# An antibody Fv against the CD59 homolog of Saimiriine herpesvirus 2

The surface that this antibody covers on the CD59 homolog, a surface glycoprotein of Saimiriine herpesvirus 2, spans a patch of strands and the loops beside them. It presents several lysines, a few nonpolar side chains and stretches of exposed backbone.

Target: LQCYNCSHSTMQCTTSTSCTSNLDSCLIAKAGSGVYYRCWKFDDCSFKRISNQLSETQLKYHCCKKNLCNVNKGIEN

Starting Fv: VH: QVQLVQSGAEVKKPGASVKVSCKASGYTFTQYDIHWVRQAPGQGLEWMGYIDPFDGNTKYNEKFKGKATMTSDTSASTAYMELSSLRSDDTAVYYCARSTISYFYFDYWGQGTTVTVSS VL: DIVMTQSPSTLSASVGDRVTITCKASQSVEDWFAWYQQKPGKAPKLLISDATSLQSGVPSRFSGSGSGTEFTLTISSLQPDDFATYFCQQYYRTPLTFGQGTKLEIK

Backbone model:
Amino acid sequence: LQCYNCSHSTMQCTTSTSCTSNLDSCLIAKAGSGVYYRCWKFDDCSFKRISNQLSETQLKYHCCKKNLCNVNKGIEN
Amino acid sequence: QVQLVQSGAEVKKPGASVKVSCKASGYTFTQYDIHWVRQAPGQGLEWMGYIDPFDGNTKYNEKFKGKATMTSDTSASTAYMELSSLRSDDTAVYYCARSTISYFYFDYWGQGTTVTVSS
Amino acid sequence: DIVMTQSPSTLSASVGDRVTITCKASQSVEDWFAWYQQKPGKAPKLLISDATSLQSGVPSRFSGSGSGTEFTLTISSLQPDDFATYFCQQYYRTPLTFGQGTKLEIK
């Protein structure tokens, strides 16, 4: 599985990585002024787990299971 | 139970404005985007744009820039769309619908709001 | 803009028939593709996402296939409840675009 992998970016994420086999999904998370793009374990796709791991208290997030699916559709044309 | 409940039908004269509301319940309002889709009588579906209630971000179909203004009120879990300078060809049913950040397909829709513009 | 073209525009069929509706995209949308059903006076209802993934609560007689530029919705054994208009949609990029619709009528 390949995911976009960018730390707290305010711009389009163009960096991708191959996920280790235990990370079966891609995460996108909006927090404050930035957006996180990561490989993620689907069972950890919850507010509590993401909030704790990213140290963010306000989140909008989505996990998905297709290659490079963690796009910010609002800025990707 | 996820629900999107829209405001009632409107009859307007050319040149007027209308503001349609879409109240969300049964989910965390800021976790989904709200899109607006129109359907003219006997016609297909046309995407107008969206608002992200989390940060207030909007994106418009170029066709509707200057016609539509999309806003939201997170304390009321409500999205709004205002149509300005109404013309008879703005007569349509207007739907709100939700999506995730990445997947812009719509698993839940409002019931639709009929806007009729006639002289 | 990605143009979505459905065929046929109208389809007449009887209960029990197998029906097929086709949607063509003007450029590849990969599998970023959905099907909707709409009955008169009602909002569209999502049937299929990701070209082939059946939405929860949708009967198994509905199936989707295709990727890239050509997509097919199949109803294996038509039921009275299936007479409606069907729309395809791409969500590969904005602006999001829908097919013009296929009206499925009782024969």

Residues are numbered sequentially along each chain. Every structure and every effect on binding described here comes from a model's prediction, and none has been measured.

At the outset, heavy CDR-H1 and CDR-H2 gather around target K30 and K60. CDR-H3 reaches from target I28 and H62 to the loop containing C69 and K73, while the light chain meets target K66, K73 and N77. Each mutant is built on and compared with the template, the best design so far.

## Contacts near target K30 and K73

The first mutant, heavy D55Y/light W32Y, is expected to hurt binding. Heavy Y55 trades a salt bridge with target K30 for packing and hydrogen bonds to the backbone of K30 and A31, and heavy D52 also loses its bridge to K30. Light Y32 rests against target K73, whereas the tryptophan covered K66 and C69. Either loss could be responsible, and the starting design remains the template.

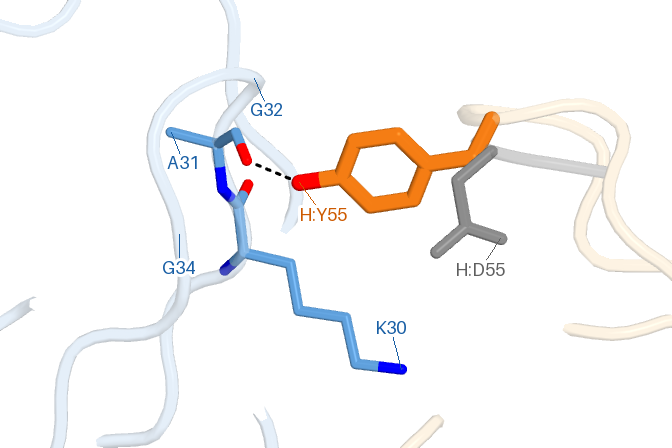
Heavy D55Y beside target K30 and A31, with the old side chain in gray, the new one in orange and target residues in blue. Dashes in these pictures mark polar contacts in a single prediction; the discussion ignores those that don't recur across predictions.

Heavy S102T is predicted to make little difference. Threonine keeps the hydroxyl and the hydrogen bonds to the backbone of target C69 and V71, and gains contacts with H62 and K73 while ceasing to pack against V71. The extra methyl group seems tolerated, but the change is not kept.

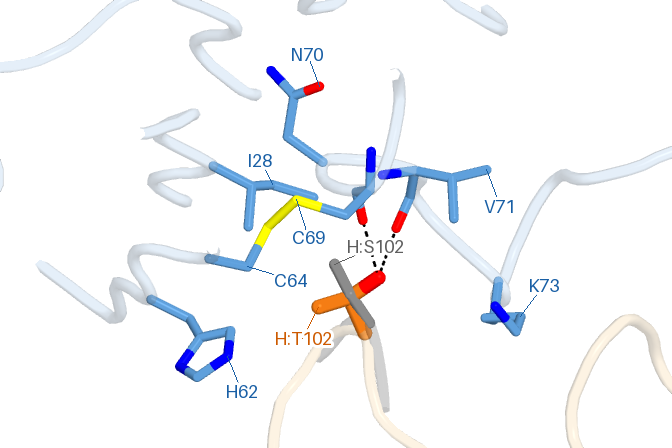
Heavy S102T among target H62, C69, V71 and K73.

With heavy F104Y, binding is expected to stay about the same. The ring still lies against target K73, and its new hydroxyl bonds to the backbone of G74. Losses elsewhere, including the packing of heavy Y50 against that glycine, may offset the gain. The template is unchanged.

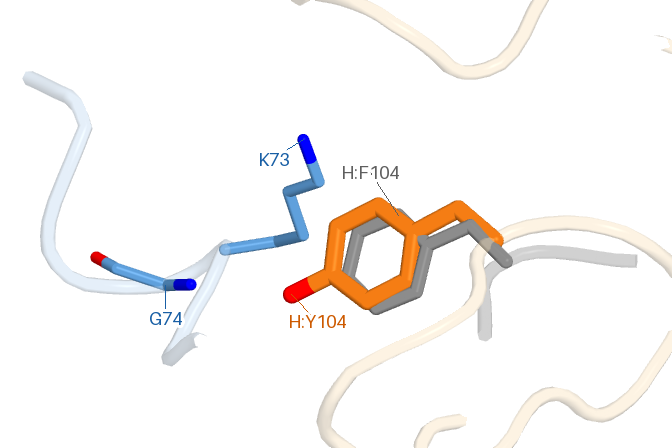
Heavy F104Y with target K73 and G74.

## The surroundings of target K60

Heavy Q31M/D52T is expected to hurt greatly. In the template, heavy Q31 hydrogen-bonds to the backbone of target L59 and Y61, and heavy D52 forms salt bridges with target K30 and K60. Methionine lacks the amide and threonine the charge that these contacts use. The model cannot place this mutant reliably, so its contacts are unknown, and neither change can be singled out.

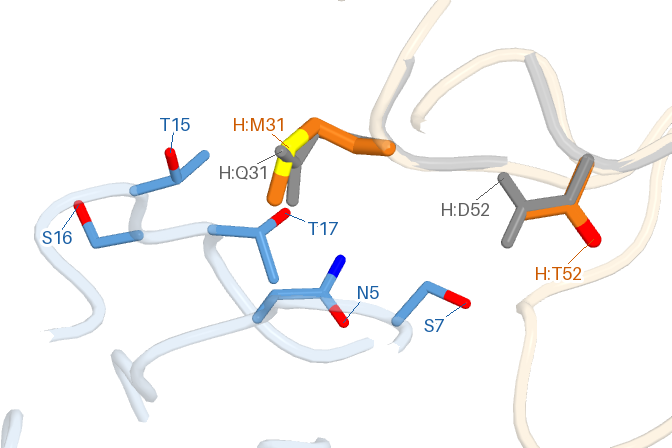
Heavy Q31M/D52T, with the old binder laid onto the new pose, near target N5, S7 and T15 to T17.

Heavy F54Y, too, should hurt badly according to the prediction. The phenylalanine nestles among target K30, A31, Q58, L59 and K60, whereas the tyrosine mutant has no dependable binding geometry. One inference is that this niche lacks room, or a polar partner, for the added hydroxyl.

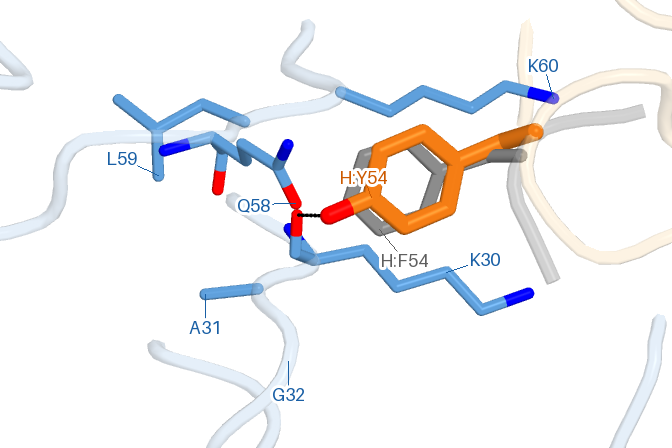
Heavy F54Y with target K30, A31 and Q58 to K60.

Combining heavy D33Y/S102T is expected to hurt severely. The template's salt bridge from heavy D33 to target K60 is impossible with tyrosine, and the modelled complex becomes too uncertain to interpret. Since heavy S102T alone is neutral, the bulky ring at heavy 33 is the likelier cause.

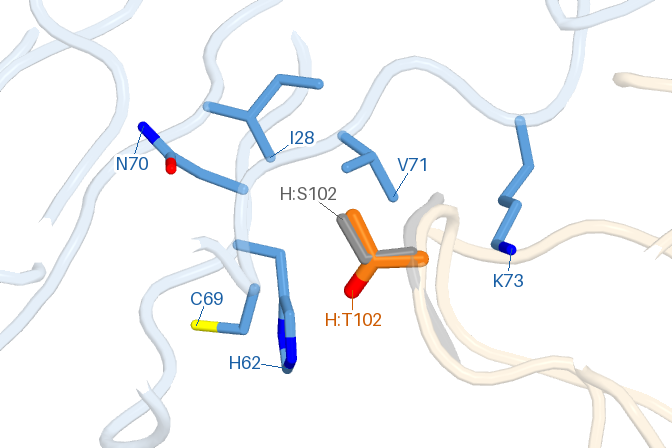
Heavy S102T with target H62, C69, V71 and K73.

Heavy Q31Y/light Y92Q probably hurts, though this prediction is less certain. Heavy Y31 only grazes target F47, L59 and K60, giving up the glutamine's hydrogen bonds. Light Q92 brushes target K73 and E76 without the former backbone bond to K73. Exchanging defined bonds for glancing contacts may be the cost, and the starting design is still the template.

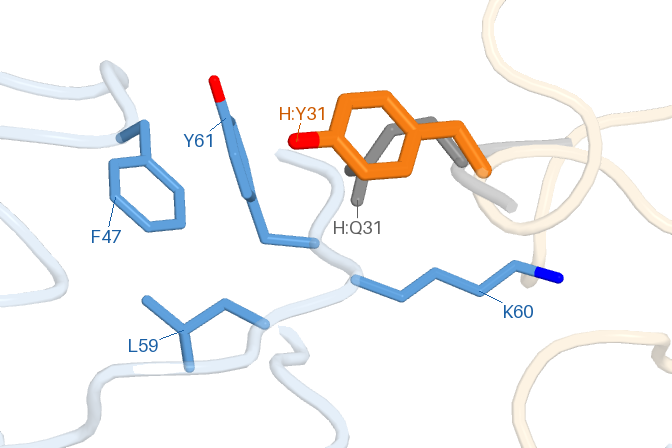
Heavy Q31Y near target F47, L59, K60 and Y61.

Heavy D33N/light Y92I is expected to help, and becomes the template. Heavy N33 holds target K60 through a hydrogen bond in place of the salt bridge. Light I92 loses the backbone bond to target K73 and retains only faint contact with it. These contacts do not explain the improvement.

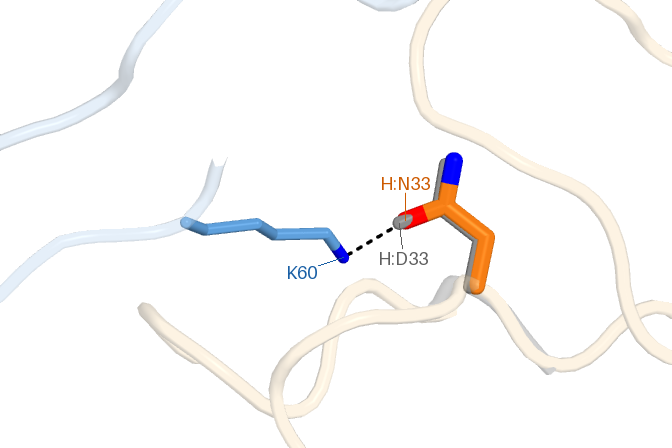
Heavy D33N beside target K60.

Adding heavy N57D has no appreciable predicted effect. The asparagine has no persistent partner on the target, and the aspartate only skims target M11 and K30, forming no salt bridge. The template stays as it is.

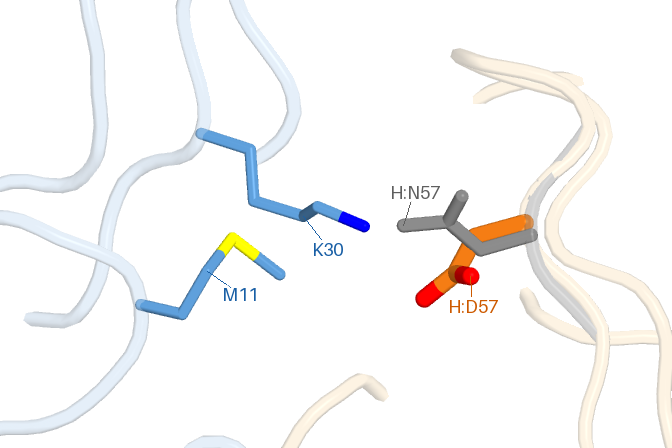
Heavy N57D near target M11 and K30.

The reversion heavy N33D is expected neither to help nor to hurt. It restores the salt bridge with target K60, so a small polar partner seems to suffice here, charged or not. This points to light Y92I as the source of the earlier gain. Heavy N33 stays in the template.

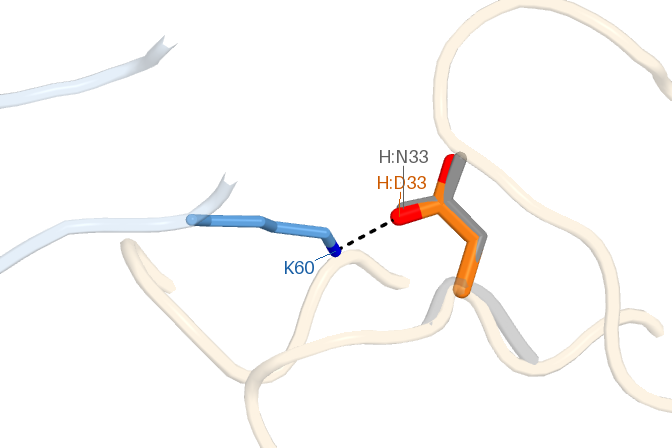
Heavy N33D beside target K60.

## The light chain and the rim

Heavy N57D/light Y91D is expected to help slightly, and both changes are carried forward. Heavy D57 makes no lasting target contact, while light D91 keeps the hydrogen bond from its own backbone to target K73. Added negative charge may suit this lysine-rich surface. Heavy N57D alone is neutral, so the benefit plausibly comes from light Y91D or from the pairing.

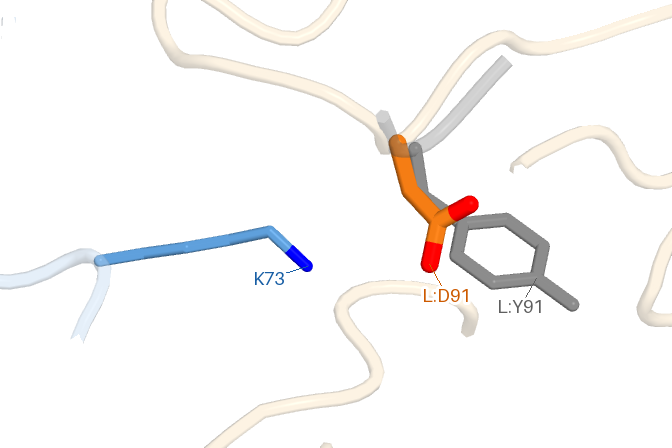
Light Y91D beside target K73.

For light E30R, the prediction is that it helps a little, and it joins the template. Neither side chain engages the target steadily. A hydrogen bond appears between heavy T100 and target H62, but no direct contact accounts for the gain. The result also cautions against assuming that a more negative binder is always favored.

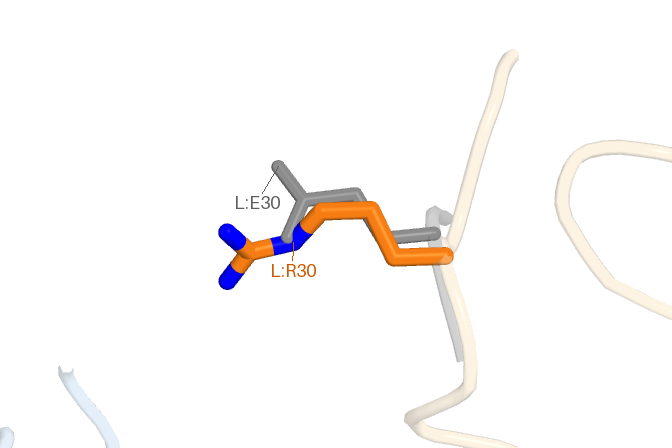
Light E30R, with no target residue close enough to be drawn.

## CDR-H2 and CDR-H3 against the target

Heavy D55E/I101W is expected to hurt substantially. Heavy I101 fits against target I28, K60, Y61 and H62; the tryptophan leaves H62 and spreads to A29 and K30, and the antibody shifts. Heavy E55 and D52 form no salt bridge with target K30, and heavy N33 loses its bond to target K60. The larger ring, the longer acid or both may displace this polar network.

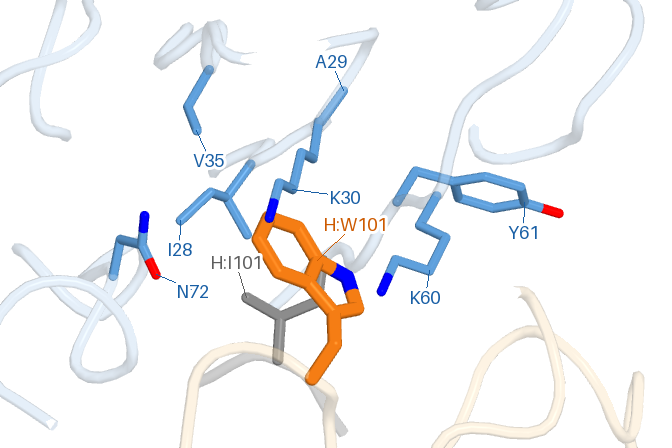
Heavy I101W among target I28, A29, K30, K60 and Y61.

The model expects heavy S102T/light I92L to hurt. Heavy T102 keeps the bonds to target C69, V71 and K73 and now touches H62, while heavy T100 loses its hydrogen bond to that histidine and heavy I101 its packing. Light L92 remains marginal, near target K73 and E76. Heavy S102T is neutral in the starting design, so either the leucine is unfavorable or threonine fits this template less well.

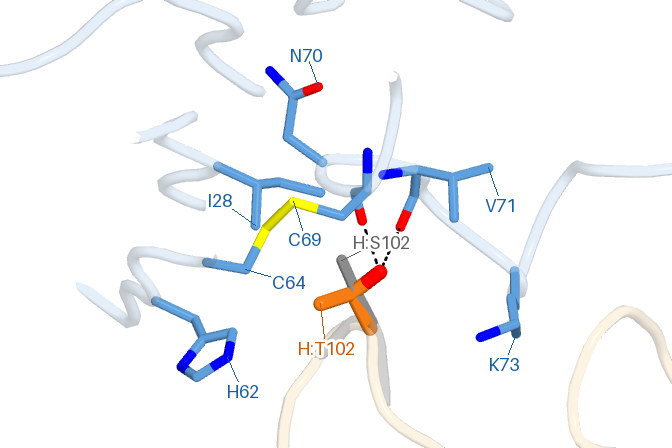
Heavy S102T among target I28, H62, C69, V71 and K73.

Heavy F54D/light I92K is predicted to hurt by a wide margin. Of the phenylalanine's broad packing, aspartate retains only the contact with target K60. The antibody moves, breaking the links from heavy N33 to target K60 and from heavy D52 to target K30. Light K92 gains a salt bridge with target E76, which does not rescue the mutant. Loss of the ring is the likelier cause, although it is not tested separately.

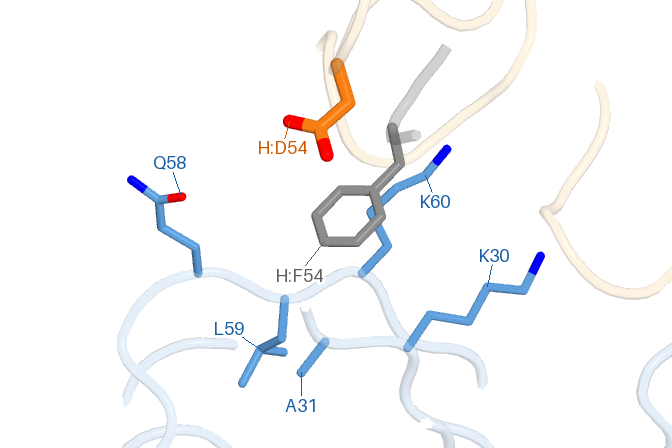
Heavy F54D with target K30, A31 and Q58 to K60.

Heavy S102W is expected to hurt sharply. Serine lies close against the target backbone at C69 and V71, and with tryptophan the model finds no trustworthy arrangement. Given that threonine can keep the hydrogen bonds, the site appears to require a small side chain with a hydroxyl.

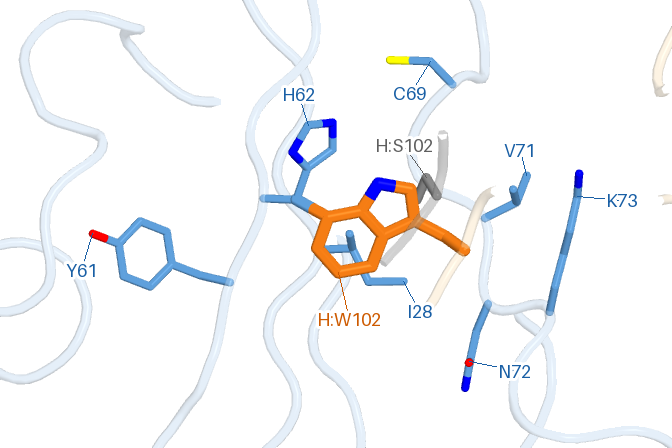
Heavy S102W with target I28, H62, C69, V71 and K73.

## The interface as a whole

The best design is the template that follows light E30R. It carries heavy D33N/N57D and light E30R/Y91D/Y92I, which together are expected to help greatly relative to the start.

Final Fv: VH: QVQLVQSGAEVKKPGASVKVSCKASGYTFTQYNIHWVRQAPGQGLEWMGYIDPFDGDTKYNEKFKGKATMTSDTSASTAYMELSSLRSDDTAVYYCARSTISYFYFDYWGQGTTVTVSS VL: DIVMTQSPSTLSASVGDRVTITCKASQSVRDWFAWYQQKPGKAPKLLISDATSLQSGVPSRFSGSGSGTEFTLTISSLQPDDFATYFCQQDIRTPLTFGQGTKLEIK

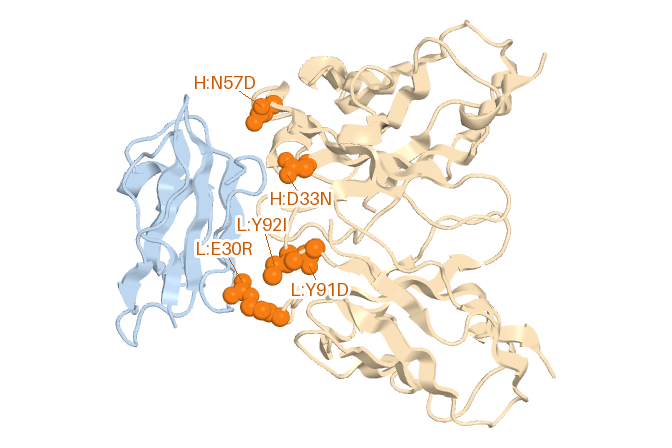
The final complex, with the target in pale blue, the binder in pale orange and side chains that differ from the start as orange spheres.

The predictions favor a binder that surrounds the target's lysines with polar partners. Heavy D52 and D55 supply acids for target K30, heavy D52 and an asparagine or aspartate at heavy 33 hold target K60, and light D31 and D50 pair with target K66. Exposed target backbone is met by the amide of heavy Q31 and a small hydroxyl side chain, preferably serine, at heavy 102. Packing comes from phenylalanine at heavy 54, isoleucine at heavy 101 and the rings of heavy Y103 and light W32, with phenylalanine or tyrosine at heavy 104. Of these, light D31, light D50 and heavy Y103 are never varied, so their roles rest on modelled contacts alone.

The changes to avoid, by these predictions, are added polarity at heavy 54, bulk at heavy 102, probably bulk at heavy 33 and 101, and anything that breaks the salt bridges to target K30. The favored course preserves these heavy-chain contacts and adjusts the rim, around light 30, 91 and 92, where side chains make little direct contact with the target.